Editing an antibody Fv against pyocin activator protein PrtN

The target was pyocin activator protein PrtN from Gammaproteobacteria: MLARDLLYRYGPLLGQDELWRALGYMSLDGLRQAQARGTVPVHVFSLEKRRGKFALSRDVAHWLASQFLAPDQAVPT

The starting Fv, with heavy (HC) and light (LC) chains each numbered sequentially, was: VH: QVQLQQSGAELARPGASVKLSCKASGYSFFNPVIQWLKQRPGQGLEWIGAILLVLDLTKFTQKFKDKATLTADKSSTTAYMQLSSLASEDSAVYYCARLLLPGQTLAYWGQGTTLTVSS VL: QAVVTQESALTTSPGETVTLTCRSSTGAITTSNYVNWVQEKPDHLFTGLIGGTSNRLPGVPARFSGSLIGDKAALIITGAQTEDEAIYFCALSSGAYSVFGGGTKLTVL

Modelled complex:
Amino acid sequence: MLARDLLYRYGPLLGQDELWRALGYMSLDGLRQAQARGTVPVHVFSLEKRRGKFALSRDVAHWLASQFLAPDQAVPT
Amino acid sequence: QVQLQQSGAELARPGASVKLSCKASGYSFFNPVIQWLKQRPGQGLEWIGAILLVLDLTKFTQKFKDKATLTADKSSTTAYMQLSSLASEDSAVYYCARLLLPGQTLAYWGQGTTLTVSS
Amino acid sequence: QAVVTQESALTTSPGETVTLTCRSSTGAITTSNYVNWVQEKPDHLFTGLIGGTSNRLPGVPARFSGSLIGDKAALIITGAQTEDEAIYFCALSSGAYSVFGGGTKLTVL
Repeated sequence: MLARDLLYRYGPLLGQDELWRALGYMSLDGLRQAQARGTVPVHVFSLEKRRGKFALSRDVAHWLASQFLAPDQAVPT
Repeated sequence: QVQLQQSGAELARPGASVKLSCKASGYSFFNPVIQWLKQRPGQGLEWIGAILLVLDLTKFTQKFKDKATLTADKSSTTAYMQLSSLASEDSAVYYCARLLLPGQTLAYWGQGTTLTVSS
Repeated sequence: QAVVTQESALTTSPGETVTLTCRSSTGAITTSNYVNWVQEKPDHLFTGLIGGTSNRLPGVPARFSGSLIGDKAALIITGAQTEDEAIYFCALSSGAYSVFGGGTKLTVL
């Protein structure tokens, strides 16, 4: 159900400016640096005849949900 | 540049409802966690709740879970907070702020909406 | 329930270094916590300064820095300016939830 609305609105892939914004980086360079360090939280890949890097919309959505639903202990334990 | 534009001041009677808006620009609707905060005169900021707009996931403090409803219009990149059963203690300035989930950073703030509840 | 405590007020002079602190009732603030510092200027103007405890946000003057000092988070203003007179809030965030301190009113005379 959830993924259906995402797919309709954003398609199966996020790329270019949409990808780094969707992942919460402050710039494209921020995404590039995270890729170089191996710290991007989802699989990022290239497509033939398409410029730039891509990720699956559902993978990004799943990661965002996991971060959002993390335990409510905002303070030191 | 990301901006959050909030709706204008509201005047309401006790028992009524009000719907406040927070329109975002310059960011992906995909990662727009919007937090809502309350500031009464002379007091600090009180966390009400948050919405992850892309998935319509919401969280609230226990105090606000029956007072506030968070929704979104994805086509206009607008988040909404409805406050119900208004009382004098609901008079405050209400802010929306964007939370970036990597590093959980409160980077961008709306200008606030003043709600006055009076008989 | 955590209570985040800040100095209620501090006074400094232009050019001086001032440190604002943020303490949690539930324990020491560590590198495992996410601390935000936010400035409120007159007419309810809120501006994010520091996220992730020490990361200065874009457009924020270099005189603002964030760190941990002992068990507390700190906002350090090196060479305070008169326009830095404002209320400063710290917030501890986890997931989508944030706990705000009461704010520190900084006066620059």

All structures and effects on binding described here were computed, not measured.

The first mutant, HC p.Lys59Tyr, was predicted to diminish binding. In the starting design this CDR-H2 lysine lay against target Phe68, donated hydrogen bonds to the backbone of target Phe68 and Ala70, and formed a salt bridge with target Asp72. Tyrosine could not have supplied that charge, but its position was too uncertain to say what it did instead.

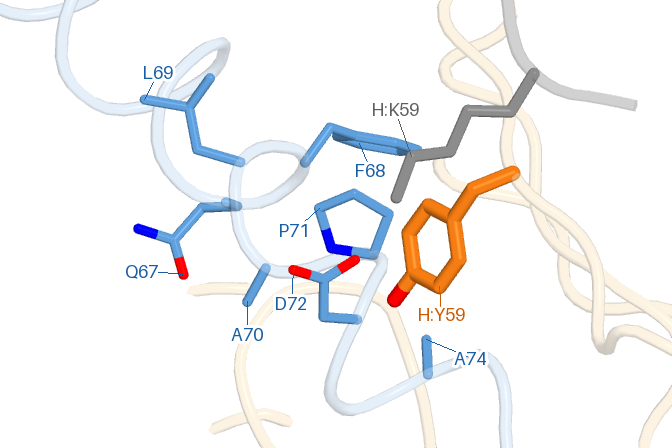
HC p.Lys59Tyr near target Phe68, Ala70 and Asp72, with the old side chain in gray, the new one in orange and target residues in blue. Each close-up shows one of several predicted models, with close polar atoms joined by dashes; some don't hold up in repeat predictions, and the text doesn't count them.

LC p.Ala96Ile, in CDR-L3, came out behind the starting design in the prediction. Both alanine and isoleucine touched target Phe68, so the larger, branched side chain found no new partner, while HC Val54 lost its contact with target Leu6. Extra bulk here may have disturbed the fit elsewhere.

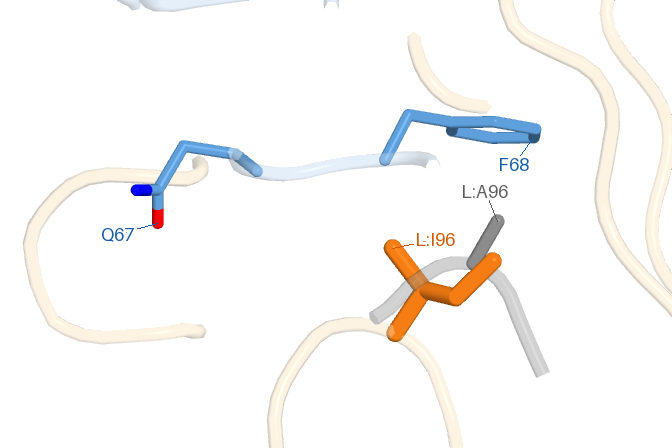
LC p.Ala96Ile beside target Gln67 and Phe68.

HC p.Pro32Leu, in CDR-H1, was predicted to boost binding greatly, and this mutant became the working design. Neither proline nor leucine made a lasting contact with the target, so the effect was presumably indirect. New hydrogen bonds linked HC Gln104 to the backbone of target Gln67, and the backbone of LC Ala96 to that of target Phe68. Meanwhile HC Lys59 lost its hydrogen bond to target Phe68, and HC Leu100 and Pro102 let go of target Met26 and Gly24, respectively. Replacing the rigid proline may have let the loops settle better against the end of the target helix.

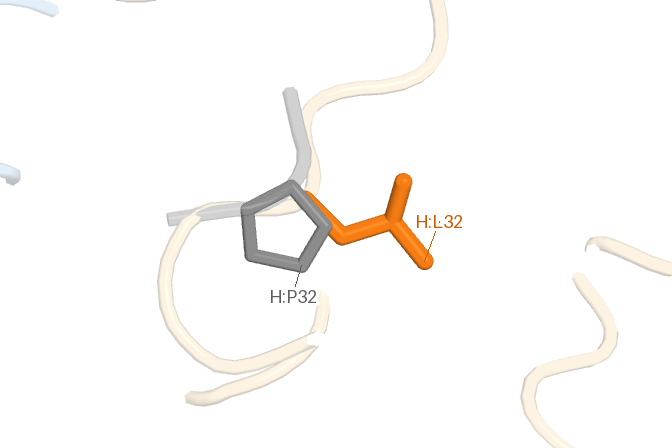
HC p.Pro32Leu, with no target residue close enough to be drawn.

HC p.Asn31Leu gave a much poorer predicted binder than the working design. This CDR-H1 asparagine had touched target Ala22 and Leu64 and hydrogen-bonded to the Ala22 backbone. Leucine rested against target Arg21 and Ala22 without that bond, and the recently gained hydrogen bonds of HC Gln104 and LC Ala96 disappeared too. A small polar amide seemed better suited to this stretch of target backbone than a hydrocarbon.

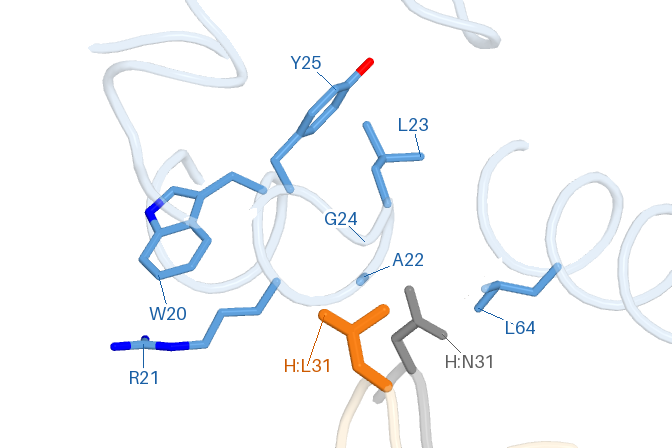
HC p.Asn31Leu with target Arg21, Ala22 and Leu64.

HC p.Phe30Met + LC p.Tyr97Phe was favored by the calculation, and both edits entered the working design. In CDR-H1, the phenylalanine had contacted target Leu6, Tyr10, Leu14, Ala22, Val60 and Leu64. Methionine kept Tyr10, Leu14 and Ala22 but exchanged the others for target Glu18 and Arg21, its flexible chain perhaps following that surface more easily than a ring. In CDR-L3, tyrosine had only grazed target Asp72 and Ala74, and phenylalanine grazed Asp72. Some other contacts were lost, and HC Asp56 approached the similarly charged target Asp5, so the gain was not obvious from the contacts. This mutant alone could not show which edit mattered.

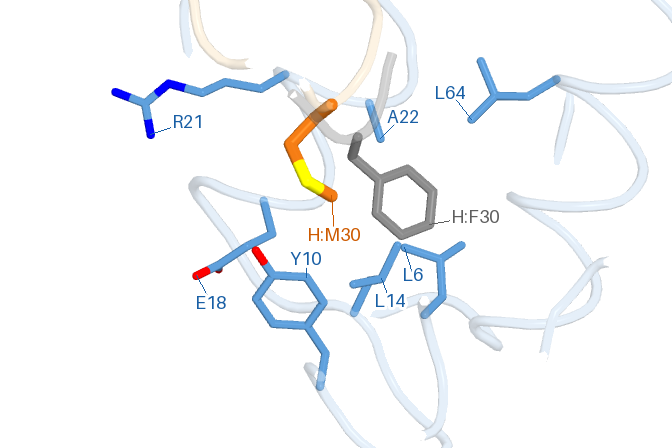
HC p.Phe30Met among target Leu6, Tyr10, Leu14, Glu18, Arg21, Ala22 and Leu64.

The calculation strongly disfavored HC p.Pro102Ile, in CDR-H3. Proline had leaned on target Trp63, and isoleucine kept that contact while also reaching target Leu23, Gly24, Tyr25 and Pro41. However, the hydrogen bonds from HC Gln104 and LC Ala96 to the target backbone were lost. The proline probably maintained a loop shape that was worth more than the added contact surface.

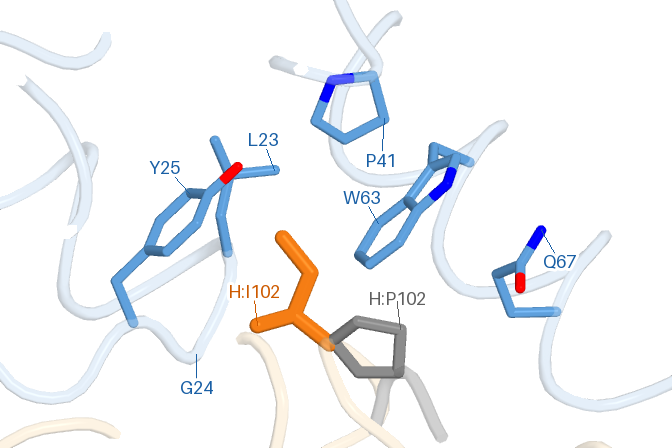
HC p.Pro102Ile with target Leu23, Gly24, Tyr25, Pro41 and Trp63.

HC p.Leu55Thr, in CDR-H2, was predicted to be harmful. Leucine had covered a nonpolar patch formed by target Leu6, Ala61 and Ala65, whereas the shorter, more polar threonine met only target Met1. The HC Gln104 and LC Ala96 hydrogen bonds were again absent. Leaving the patch uncovered was a likely part of the cost.

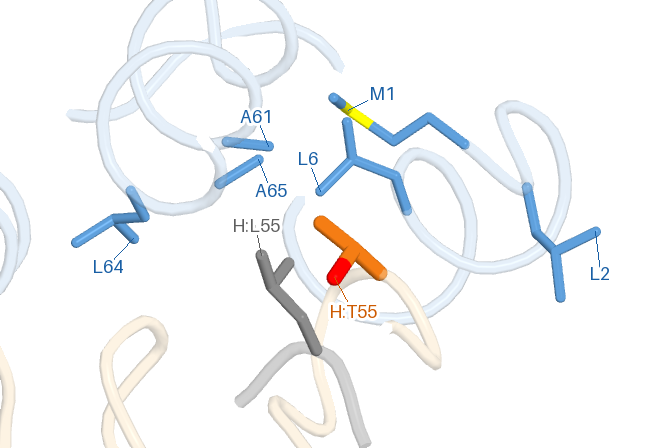
HC p.Leu55Thr near target Met1, Leu6, Ala61 and Ala65.

At the same position, HC p.Leu55Trp also came out behind the working design in the prediction. Tryptophan retained target Ala61 and Ala65, added target Leu2 and His62, and hydrogen-bonded to the Ala61 backbone, but it lost target Leu6. The broad ring apparently suited the patch less well than leucine, despite its additional partners.

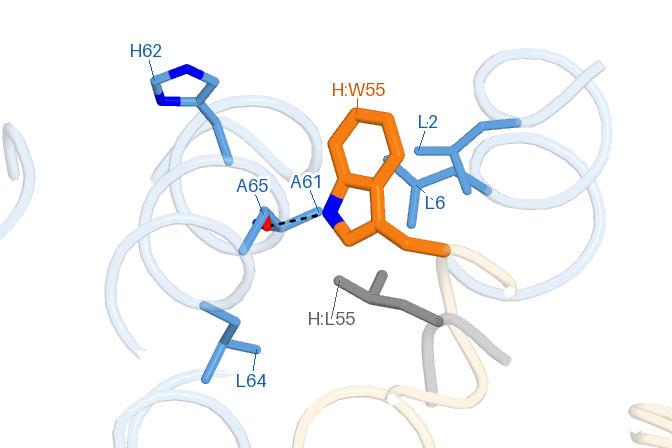
HC p.Leu55Trp with target Leu2, Leu6, Ala61, His62 and Ala65.

LC p.Thr26Ser + LC p.Gly95Arg left predicted binding about the same, and neither edit was kept. In CDR-L1, serine touched target Pro76, where threonine had had no stable partner. In CDR-L3, glycine had skimmed target Gln67, Phe68 and Ala70, while arginine lay along Gln67 and hydrogen-bonded to it. These gains may have been offset in CDR-H1, where contacts rearranged and HC Asn31 lost its hydrogen bond to target Ala22.

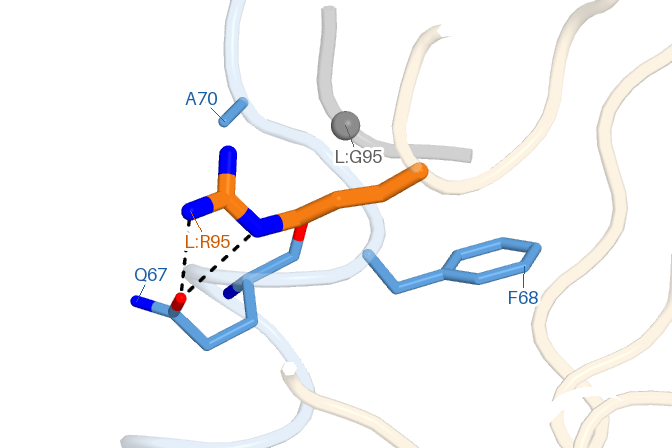
LC p.Gly95Arg beside target Gln67, Phe68 and Ala70.

The reversion LC p.Phe97Tyr was predicted to be harmless but offered no advantage, so phenylalanine stayed. Phenylalanine had brushed target Asp72, and tyrosine brushed target Ala74. Since the hydroxyl made little difference, the earlier gain from the paired edits most likely belonged to HC p.Phe30Met.

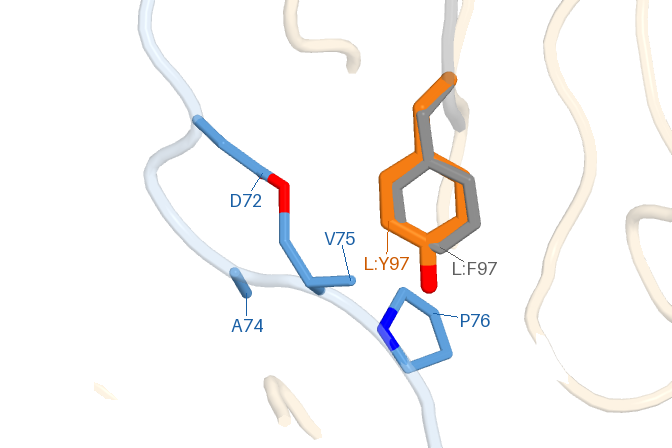
LC p.Phe97Tyr near target Asp72, Ala74, Val75 and Pro76.

The mutant HC p.Leu55Val was a poorer predicted binder. Valine made only glancing contact with target Ala3 and Ala61, in place of leucine's fit against target Leu6, Ala61 and Ala65. Valine is nonpolar and shaped much like threonine, which suggested that hydrophobicity was insufficient here without leucine's reach.

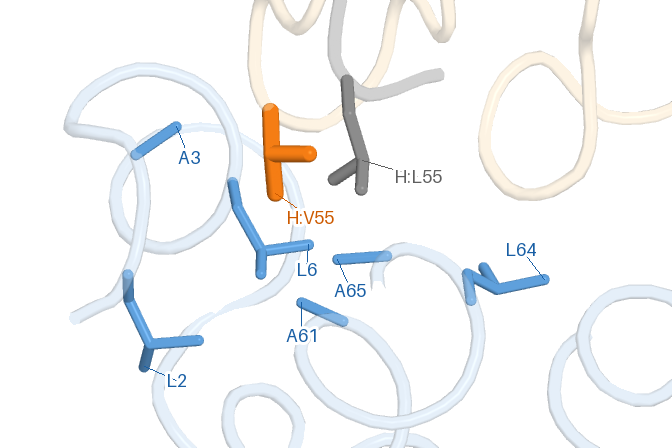
HC p.Leu55Val with target Ala3, Leu6, Ala61 and Ala65.

LC p.Ala96Leu was predicted to diminish binding. Leucine still touched target Phe68 and also reached target Pro71, but alanine's backbone hydrogen bond with Phe68 was gone and the Fv shifted on the target. HC Gln104 and LC Ser94 lost their bonds to the backbone of target Gln67 and Pro71, respectively. Together with the isoleucine mutant, this implied that a close approach required a small residue here.

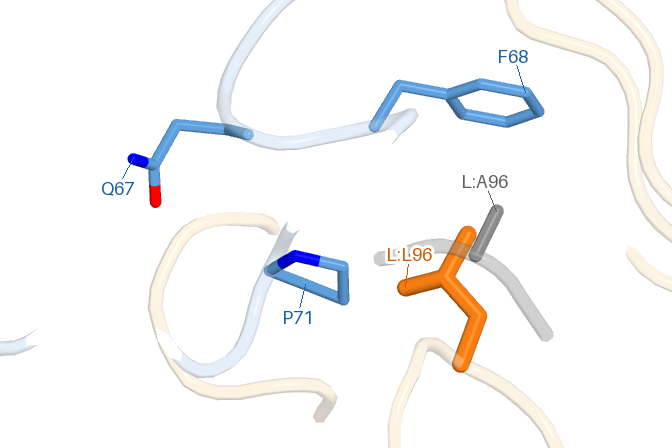
LC p.Ala96Leu beside target Gln67, Phe68 and Pro71.

HC p.Leu52Phe + HC p.Val54Ile, both in CDR-H2, was disfavored by the calculation. Phenylalanine kept leucine's contacts with target Leu64 and Phe68 and added target Ala65, while isoleucine touched target Leu6 just as valine had. Crowding was possible, but the contacts did not explain the result, and neither edit could be singled out.

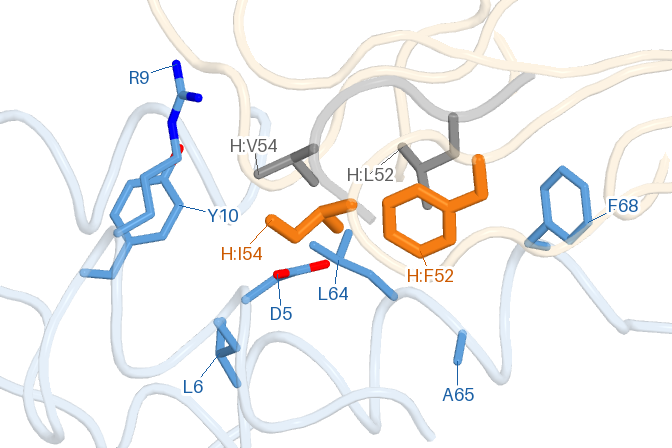
HC p.Leu52Phe + HC p.Val54Ile with target Leu6, Leu64, Ala65 and Phe68.

HC p.Leu55Tyr + LC p.Gly95Trp came out far behind in the prediction. Tyrosine kept target Leu6 and Ala61, lost target Ala65, and gained target Leu2 and Leu64. Tryptophan spread over target Trp63, Leu64, Gln67 and Phe68, where glycine had made little contact. At the same time HC Leu101 and Pro102 parted from target Gln67 and Trp63, respectively. The indole may have competed with CDR-H3 for that surface, although the tyrosine could also have been responsible.

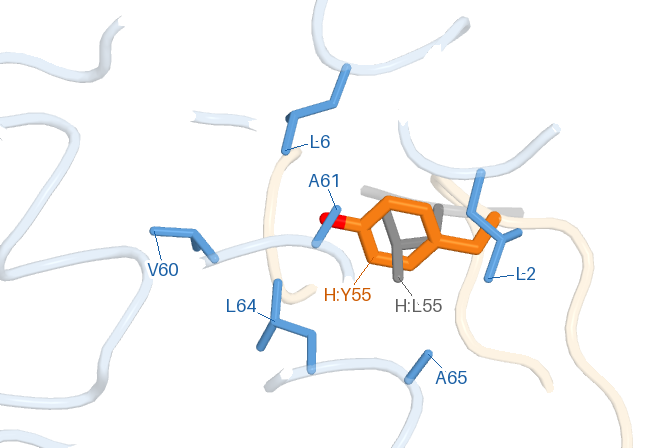
HC p.Leu55Tyr among target Leu2, Leu6, Ala61, Leu64 and Ala65.

HC p.Met30Gln + HC p.Leu55Tyr was predicted to be very harmful. Glutamine stayed against target Tyr10 and Ala22 and hydrogen-bonded to Tyr10, but gave up methionine's contacts with target Leu14, Glu18 and Arg21. Tyrosine left target Ala61 and Ala65 to lie against target Leu2, Asp5 and Leu6, bonding to the Leu2 backbone. The salt bridge between framework residue HC Lys74 and target Asp5 also broke. The new hydrogen bonds apparently did not repay these losses, though the cost could not be divided between the edits.

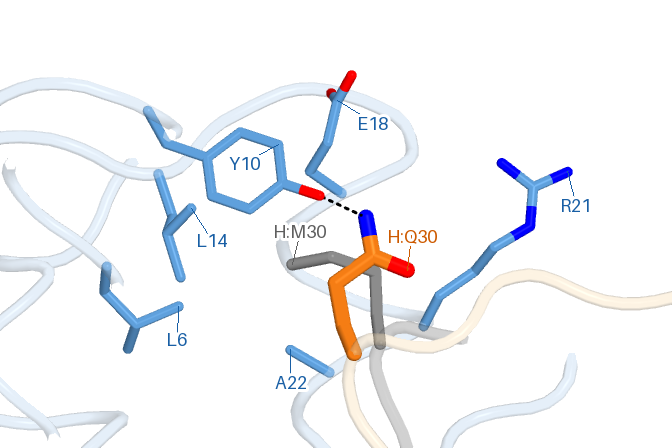
HC p.Met30Gln with target Tyr10, Leu14, Glu18, Arg21 and Ala22.

The best design overall carried HC p.Phe30Met + HC p.Pro32Leu + LC p.Tyr97Phe. It was a far better predicted binder than the starting Fv, and its interface was modelled with confidence.

Its sequence was: VH: QVQLQQSGAELARPGASVKLSCKASGYSFMNLVIQWLKQRPGQGLEWIGAILLVLDLTKFTQKFKDKATLTADKSSTTAYMQLSSLASEDSAVYYCARLLLPGQTLAYWGQGTTLTVSS VL: QAVVTQESALTTSPGETVTLTCRSSTGAITTSNYVNWVQEKPDHLFTGLIGGTSNRLPGVPARFSGSLIGDKAALIITGAQTEDEAIYFCALSSGAFSVFGGGTKLTVL

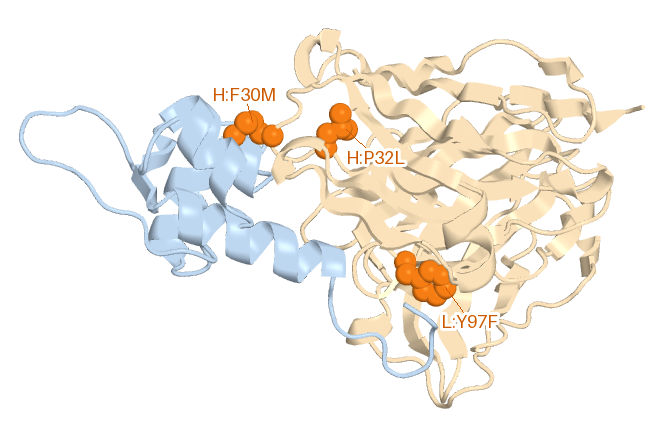
The whole final complex, with the target in pale blue, the binder in pale orange and the side chains that differ from the start as orange spheres.

Taken together, the predictions favored a binder that covered the target's nonpolar helical surface with small to medium hydrophobic side chains. Target Phe68 was central, surrounded by HC Val33, Ala50, Leu52, Leu57 and Lys59 and by LC Ala96. At HC 55, leucine against target Leu6, Ala61 and Ala65 was preferred to threonine, valine and tryptophan. At HC 30, methionine appeared to suit the surface around target Tyr10, Leu14 and Ala22.

The calculation also favored designs with hydrogen bonds to the target backbone from HC Asn31, HC Gln104 and LC Ala96. That meant keeping the amide at HC 31 and a small side chain at LC 96, with leucine at HC 32 and proline at HC 102 probably setting the loop shapes. Lysine was preferred to tyrosine at HC 59, whereas LC 97 accepted phenylalanine or tyrosine. The changes to avoid, by these predictions, were shortening HC Leu55 and adding bulk in CDR-H2 or at LC 96, where reaching more of the target did not bring better predicted binding.